Antibody mutations at the surface of a DUF4911 protein

The surface this antibody covers is a helix and its neighbouring loops on a DUF4911 domain-containing protein from Veillonellaceae. Acidic side chains and a histidine lie there among hydrophobic ones.

The target sequence is MTEDTRVYIEIPPEEVNYINRIIEGYEYLGVLTTLNAKRATCQINSTRDTRDTVIDVLTHLPDVKVKILSSREEALKD

The starting antibody Fv is VH: QVQLQQSGSEMARPGASVKLPCKASGDTFTNYVMHWVKQRHGHGPEWIGNIMVGFGIKNYAEKFKNKVTLTVDRSSRTVYMHLSRLTSEDSAVYYCTRSKPLGPLDYWGQGTSLTVSS VL: DILMTQTPLSLPVSLGDQASISCRSSQNVTYNAYRNGLEWYLQRPGQSPKLLIYKISNRASGVPDRFSGSGSGTDFTLKISRVEAEDLGIYYCFQNAQLPYTFGGGTKLEIK

The two are predicted to dock like this:
């Protein structure tokens, strides 16, 4: 079975560009796609090799509150 | 094999600063999360903070935010813990320890014994 | 901060005994599937701590199968089925589910 390596997050809307630069720019951890613009929920397409790093980086940013969401359905809600 | 090398003991006077090294060998250094742990004699360990070497992202426990600064020198594969405004409460053994992202503290240095006295 | 409370503080045993060490967290540390971050460390006299158990129940490489971890939520247990001399020292639980990461106060396993 192929493990699902997508990561769903909710972040402050003003931080979306900052988070995107980290995910796509630094070591190319994955691809970020906005799912609900009002809430600023996003999907990150990572790989088996980068998923843990994506999660650890995003949950260790000292001045940005990032919430890891359980599913795409949770991310799409209004 | 991952190895973490620390200095054995350090002496300092109250009010001074000290810089404790942790030199790593083994795996790809930029994939390390380096953690520091304080242990006073007769007490349990306390997590001080960490640095994600590849990203420079740092986190500190609140009680250490104004005491400790973590830095990294990638060329020498060394993480430094800077301790400032030393008091006798800073006398302890300080361990560096490594994890992978989201991983456990799987490799530990031997510890540096810091003594702060006049 | 998540408080990690260990009992007992001291556990005197004879070699060959079964030992059981408890760790209770002030908040649920198993709610995140991606961290699942309850770990056990052994510190022998004069040595650095050594990883025994991670993710509640997984033994680290080289750790004998007489060590087992269990629990969920806020209540966790480390069991040693037959204590050997090399098992003596201080055991610490540790959570890495939420910053700042925290250790328990320790349980000293010692000879009666």
């Amino acid at each position: 079975m192929t493990e699902d390596t997508r990561v769903y997050i909710e972040i402050p809307p003003e931080e979306v560009n900052y988070i995107n630069r980290i995910i796509e720019g630094y070591e190319y951890l994955g691809v970020l796609t906005t799912l609900n613009a009002k809430r600023a929920t996003c999907q990150i397409n990572s790989t088996r090799d980068t998923r843990d790093t994506v999660i650890d980086v995003l949950t260790h940013l000292p001045d940005v509150k990032v919430k890891i969401l359980s599913s795409r359905e949770e991310a799409l809600k209004d | 094999q991952v190895q973490l090398q620390q200095s054995g003991s350090e002496m300092a006077r109250p009010g001074a600063s000290v810089k404790l090294p942790c030199k790593a060998s083994g795996d790809t250094f930029t994939n390390y999360v380096m953690h520091w742990v304080k242990q006073r004699h007769g007490h349990g360990p306390e997590w001080i903070g960490n640095i994600m070497v590849g990203f420079g992202i740092k986190n500190y426990a609140e009680k250490f935010k104004n005491k400790v600064t973590l830095t990294v020198d990638r060329s020498s594969r060394t993480v430094y813990m800077h301790l400032s405004r030393l008091t006798s409460e800073d006398s302890a053994v300080y361990y560096c320890t490594r994890s992978k992202p989201l991983g456990p503290l799987d490799y530990w240095g031997q510890g540096t014994s810091l003594t702060v006295s006049s | 901060d998540i408080l990690m409370t260990q009992t007992p503080l001291s556990l005197p045993v004879s070699l060959g005994d079964q030992a059981s060490i408890s760790c209770r967290s002030s908040q649920n540390v198993t709610y995140n599937a991606y961290r699942n971050g309850l770990e056990w460390y052994l510190q022998r006299p004069g040595q650095s701590p050594k990883l025994l158990i991670y993710k509640i129940s997984n033994r680290a490489s080289g750790v004998p199968d007489r060590f087992s971890g269990s629990g969920s939520g806020t209540d966790f247990t480390l069991k040693i089925s037959r204590v050997e001399a090399e098992d003596l020292g201080i055991y610490y639980c540790f959570q890495n589910a939420q910053l700042p990461y925290t250790f328990g106060g320790g349980t000293k396993l010692e000879i009666k």

All structures and binding outcomes here are computer predictions, not measurements. Numbering runs sequentially along each chain.

At the start, heavy-chain CDR-H2 lies against target Y26, L29 and the stretch from T53 to L61, while CDR-H3 covers target D52, T53, I55 and D56. The light chain reaches target I55, D56, T59, H60 and I68. Each trial mutates the parent sequence, meaning the best design so far, and is compared with it.

Would heavy-chain G54S give a better binder? No, a worse one is predicted. This CDR-H2 glycine only grazes target Y26 and E27, and the serine variant cannot be placed reliably. Such faint contacts explain little, though the loop may need glycine's flexibility.

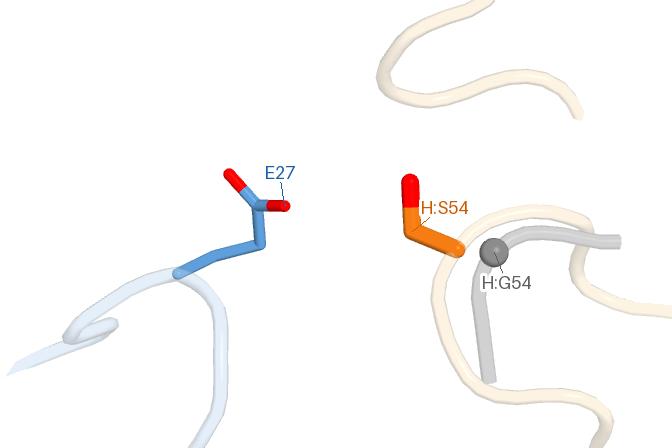
Heavy-chain G54S near target E27, with the old side chain gray, the new one orange and target residues blue. In every panel, a dashed line is a polar contact in that particular model; the discussion ignores those that don't recur across predictions.

Say we introduce heavy-chain L102F with light-chain Y34D: gain, loss or no real change? A large predicted loss. Heavy-chain L102 in CDR-H3 rests against target D52, I55 and D56, and its backbone hydrogen-bonds to D56. Light-chain Y34 in CDR-L1 covers target I55 and I68. No dependable complex emerges. Phenylalanine may crowd the helix, or aspartate may suit the isoleucines poorly.

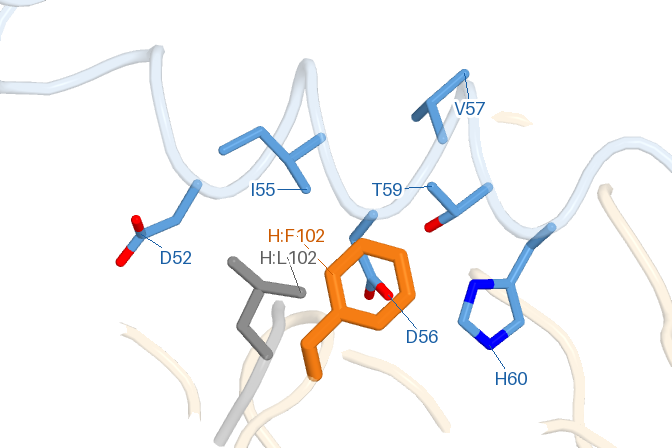
Heavy-chain L102F laid onto the parent pose, near target D52, I55 and D56.

How does heavy-chain G54S/L102R with light-chain R35D change binding? It severely erodes predicted binding. Light-chain R35 in the parent forms a salt bridge with target D56 and hydrogen bonds to T59 and H60. The variant has no trustworthy pose. Aspartate would plausibly repel D56, but the altered heavy-chain glycine and leucine may also contribute.

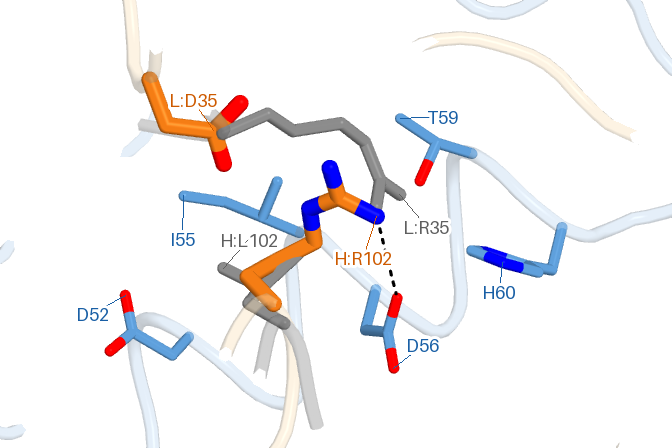
Heavy-chain L102R and light-chain R35D with target D52, I55, D56, T59 and H60.

Would light-chain L99S improve on the parent sequence? No, it is expected to bind far worse. This CDR-L3 leucine leans on target H60, and with serine the binding position becomes uncertain. A small polar group probably cannot replace leucine's cover of the histidine ring.

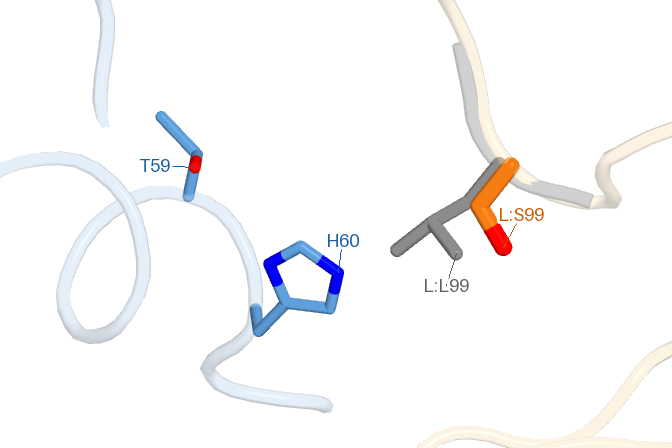
Light-chain L99S laid onto the parent pose, beside target T59 and H60.

Is heavy-chain P101L/L102W with light-chain R35S a gain, a loss or neither? A large computed loss. Heavy-chain P101 in CDR-H3 sits against target D52, T53 and D56, so every replaced residue originally touches D56. No reliable pose remains. Added bulk and removal of the salt bridge are both plausible causes.

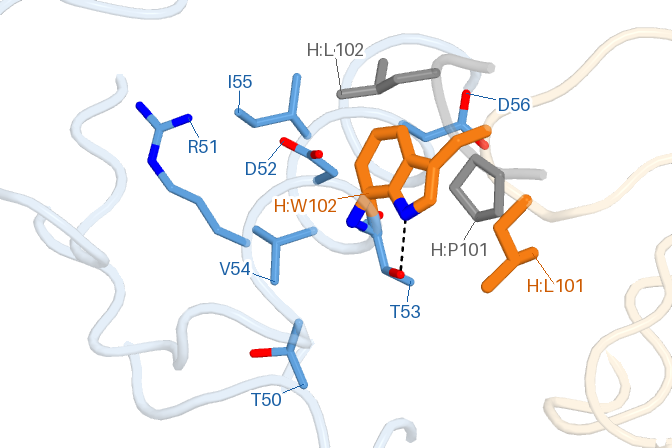
Heavy-chain P101L/L102W with the target stretch from T50 to D56.

What does heavy-chain P101V alone do to binding? It weakens modelled binding, and the antibody has no well-defined placement. Valine is nonpolar and close to proline in size, which suggests that the ring's shape or backbone constraint matters against target D52, T53 and D56.

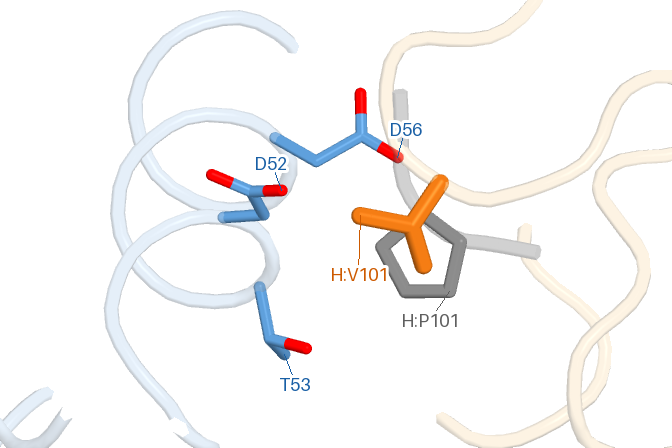
Heavy-chain P101V with target D52, T53 and D56.

Would ordering heavy-chain M52L give a better binder? Yes, a better one is predicted. The CDR-H2 methionine touches target D56 and V57, whereas leucine touches V57 and H60. Heavy-chain N50 gains a hydrogen bond to H60, while heavy-chain I57 loses contact with V57. Leucine's particular shape may fit this part of the helix better. The mutation joins the parent sequence.

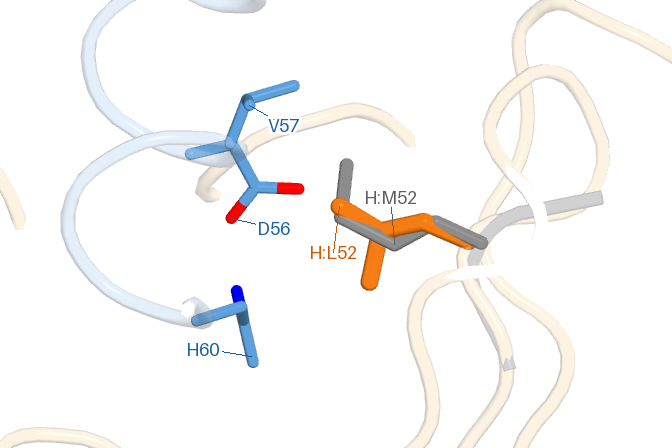
Heavy-chain M52L with target D56, V57 and H60.

Say we engineer in heavy-chain N59L: does binding rise, fall or hold? It falls steeply in the prediction. This CDR-H2 asparagine hydrogen-bonds to the backbone of target H60. A leucine side chain cannot make that bond, which may explain why the variant finds no convincing pose.

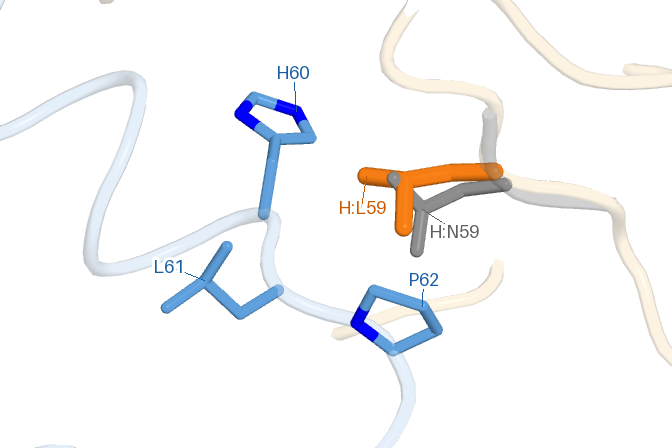
Heavy-chain N59L laid onto the parent pose, near target H60, L61 and P62.

How does heavy-chain I57D with light-chain L99S affect binding? It greatly reduces expected binding. Heavy-chain I57 in CDR-H2 lies against target H60 and L61, and light-chain L99 also meets H60. With both made polar, the pose is unresolved. L99S was already very damaging alone, so the aspartate's share is unknown.

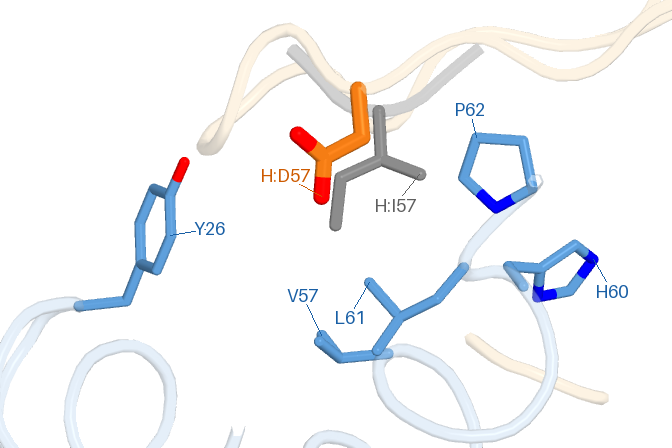
Heavy-chain I57D laid onto the parent pose, near target V57, H60 and L61.

Would heavy-chain T30R/V33A make a better binder? Yes, according to the prediction. In CDR-H1, T30 has no lasting target contact, but arginine reaches target E27 to form a salt bridge. Heavy-chain V33 merely brushes target D56, and alanine makes no persistent contact. The charge pair or the smaller side chain could help, but neither is tested alone. Both are carried forward.

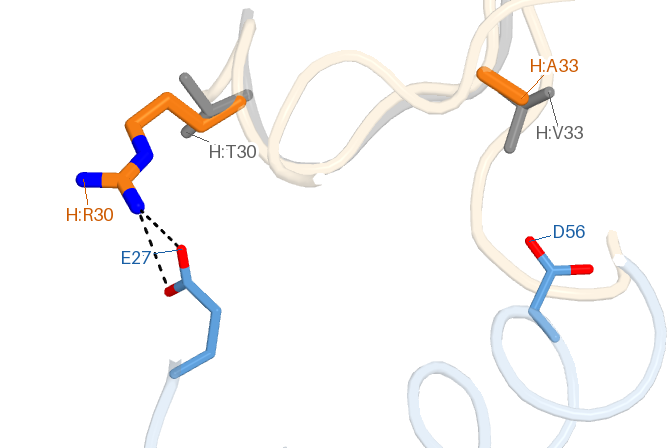
Heavy-chain T30R/V33A with target E27 and D56.

Does heavy-chain N50Q bring a gain, a loss or no real change? No real change is predicted. Glutamine keeps this CDR-H2 position's hydrogen bond to target H60 and also rests against that residue. Either amide apparently serves, and the parent sequence keeps asparagine.

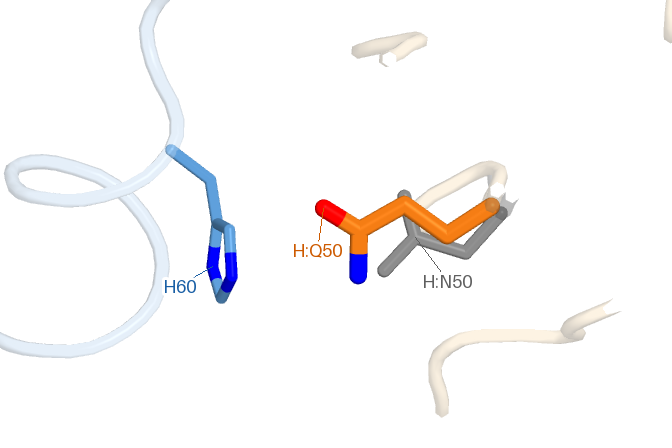
Heavy-chain N50Q beside target H60.

What happens to binding with heavy-chain T28N and light-chain Y101V? Computed binding declines. Heavy-chain position 28 in CDR-H1 has no stable target contact before or after. In CDR-L3, valine gives up the tyrosine's hydrogen bond to target H60, and light-chain Y34 also loses contact with target T59. These losses may matter in this parent, though neither mutation is isolated.

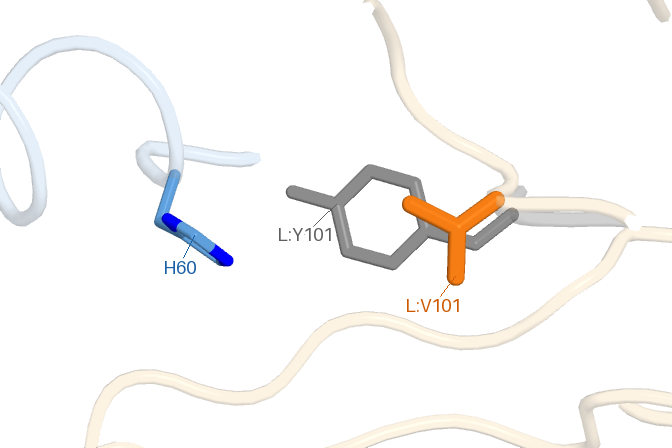
Light-chain Y101V beside target H60.

Would heavy-chain G54L/K58A/P101L outperform the parent sequence? No, it is modelled as a far worse binder, with no credible pose. In CDR-H2, G54 and K58 only skim target E27 and P62, respectively, while heavy-chain P101 sits on the helix. Earlier single mutations cast suspicion on replacing the glycine and proline, and the lysine's role stays open.

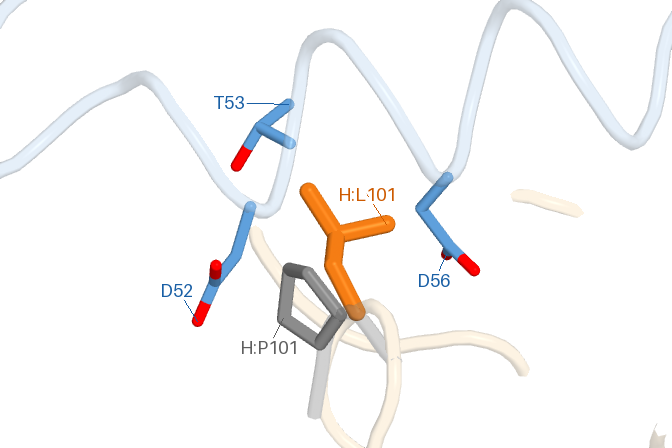
Heavy-chain P101L laid onto the parent pose, near target D52, T53 and D56.

Suppose we combine heavy-chain P101A with light-chain L99F: gain, loss or neither? A predicted loss. Alanine keeps proline's contacts with target D52 and D56 but misses T53. Phenylalanine still meets target H60, yet light-chain Y101 loses its hydrogen bond there. Thinner coverage of the helix or crowding around the histidine could be responsible.

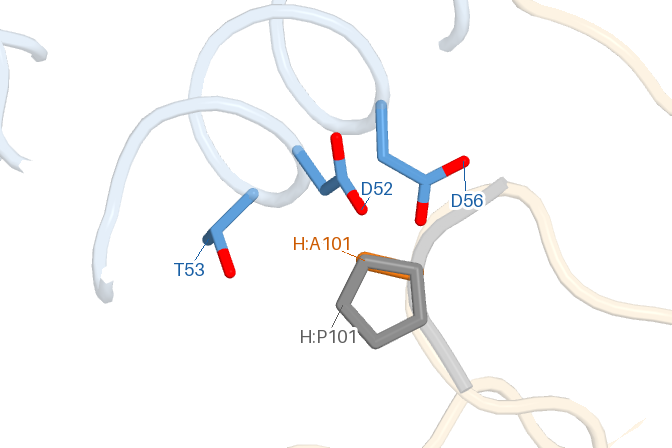
Heavy-chain P101A with target D52, T53 and D56.

How does heavy-chain L52T with light-chain Y34M alter binding? It sharply erodes predicted binding. Threonine loses leucine's hold on target V57 and H60, while methionine keeps tyrosine's contacts with target I55 and I68 but not T59. The antibody shifts, and heavy-chain N50, I57 and N59 lose their interactions with H60. Threonine may be too short and polar to seat CDR-H2, although methionine could contribute to the shift.

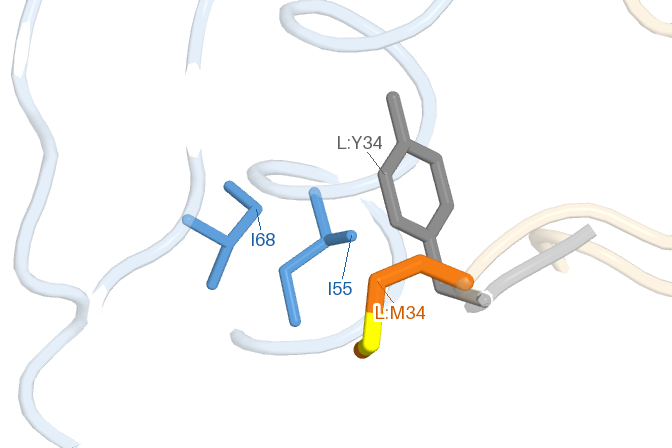
Light-chain Y34M near target I55 and I68, with the old binder laid onto the new pose.

Would heavy-chain L52I/P101R yield a better binder? No, a much worse one is expected, and its placement is unreliable. Isoleucine branches closer to the backbone than leucine and may fit target V57 and H60 differently. Arginine might seem suited to target D52 and D56, but may be too long for proline's place.

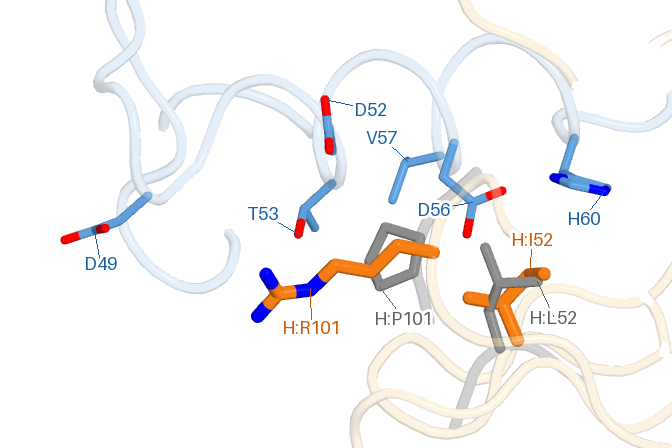
Heavy-chain L52I/P101R with target D52, T53, D56, V57 and H60.

Say we make heavy-chain P101Q alone: does binding rise, fall or hold? It is predicted to fall a long way. Glutamine touches target D52 and T53 and hydrogen-bonds to T53, but loses proline's contact with D56. The backbone bond from heavy-chain L102 to D56 also disappears. Light-chain Y34 trades target T59 for R51, and light-chain Y101 gains packing against H60. The new contacts apparently cannot make up for proline, which may shape CDR-H3 to fit the helix.

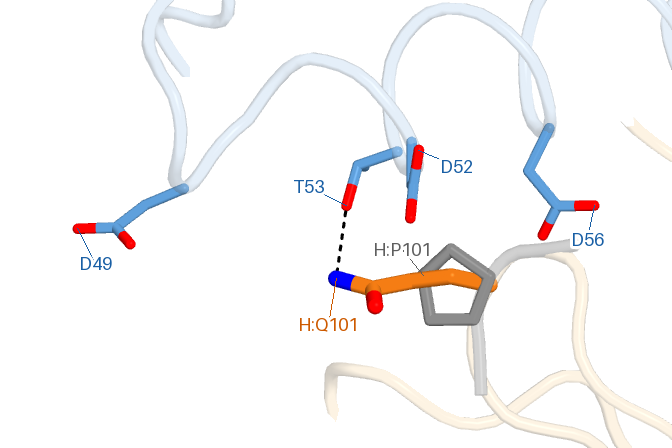
Heavy-chain P101Q with target D49, D52, T53 and D56.

What does heavy-chain R30T/N50H with light-chain Y101V do to binding? It boosts predicted binding and becomes the parent sequence. Restoring threonine removes the salt bridge to target E27. Histidine packs against target H60 in place of asparagine's hydrogen bond, and valine drops tyrosine's bond to the same residue. Light-chain R35 gains packing against H60, while heavy-chain L52 and I57 lose theirs. Since Y101V earlier appeared in a weaker design, its effect may depend on its neighbours, perhaps by leaving room for the new histidine. The contacts alone do not settle the cause.

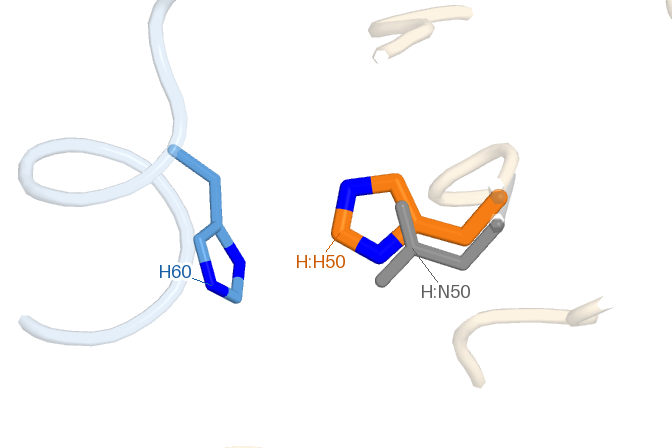
Heavy-chain N50H beside target H60.

This design is the best overall, carrying heavy-chain V33A/N50H/M52L and light-chain Y101V. It is predicted to bind far better than the start, with moderate confidence in the modelled interface.

Its sequence is VH: QVQLQQSGSEMARPGASVKLPCKASGDTFTNYAMHWVKQRHGHGPEWIGHILVGFGIKNYAEKFKNKVTLTVDRSSRTVYMHLSRLTSEDSAVYYCTRSKPLGPLDYWGQGTSLTVSS VL: DILMTQTPLSLPVSLGDQASISCRSSQNVTYNAYRNGLEWYLQRPGQSPKLLIYKISNRASGVPDRFSGSGSGTDFTLKISRVEAEDLGIYYCFQNAQLPVTFGGGTKLEIK

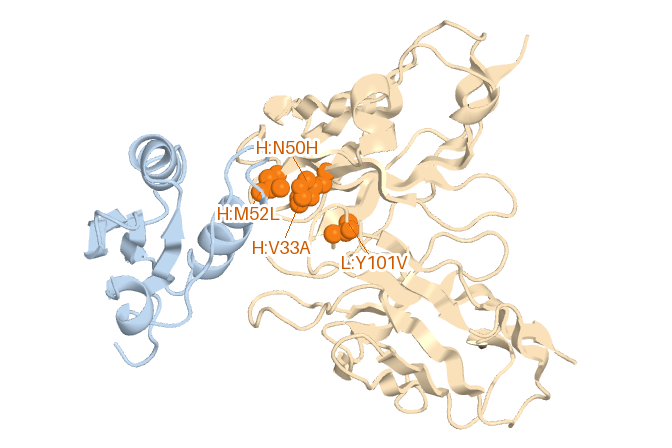
The whole final complex, with the target pale blue, the binder pale orange and side chains that differ from the start as orange spheres.

The predictions favor a binder that fits closely around target D56 and H60. At D56, they favor the rigid ring of heavy-chain P101, the packing and backbone hydrogen bond of heavy-chain L102, and the positive charge of light-chain R35, although the latter two are changed only alongside other mutations. At H60, they favor nonpolar cover from light-chain L99 and an amide at heavy-chain N59 that bonds to the target backbone. Heavy-chain H50 also suits this site in combination with light-chain V101.

Around that core, the preferred side chains are hydrophobic or aromatic: heavy-chain L52 on target V57, heavy-chain I57 on target L61, light-chain Y34 on target I55 and I68, and heavy-chain F55, which is never varied, on target L29, T53 and V57. A salt bridge to target E27 appears optional. The predictions argue against replacing heavy-chain P101 or G54, removing the amide of heavy-chain N59, placing acid opposite target D56, or trading hydrophobic contacts for small polar side chains.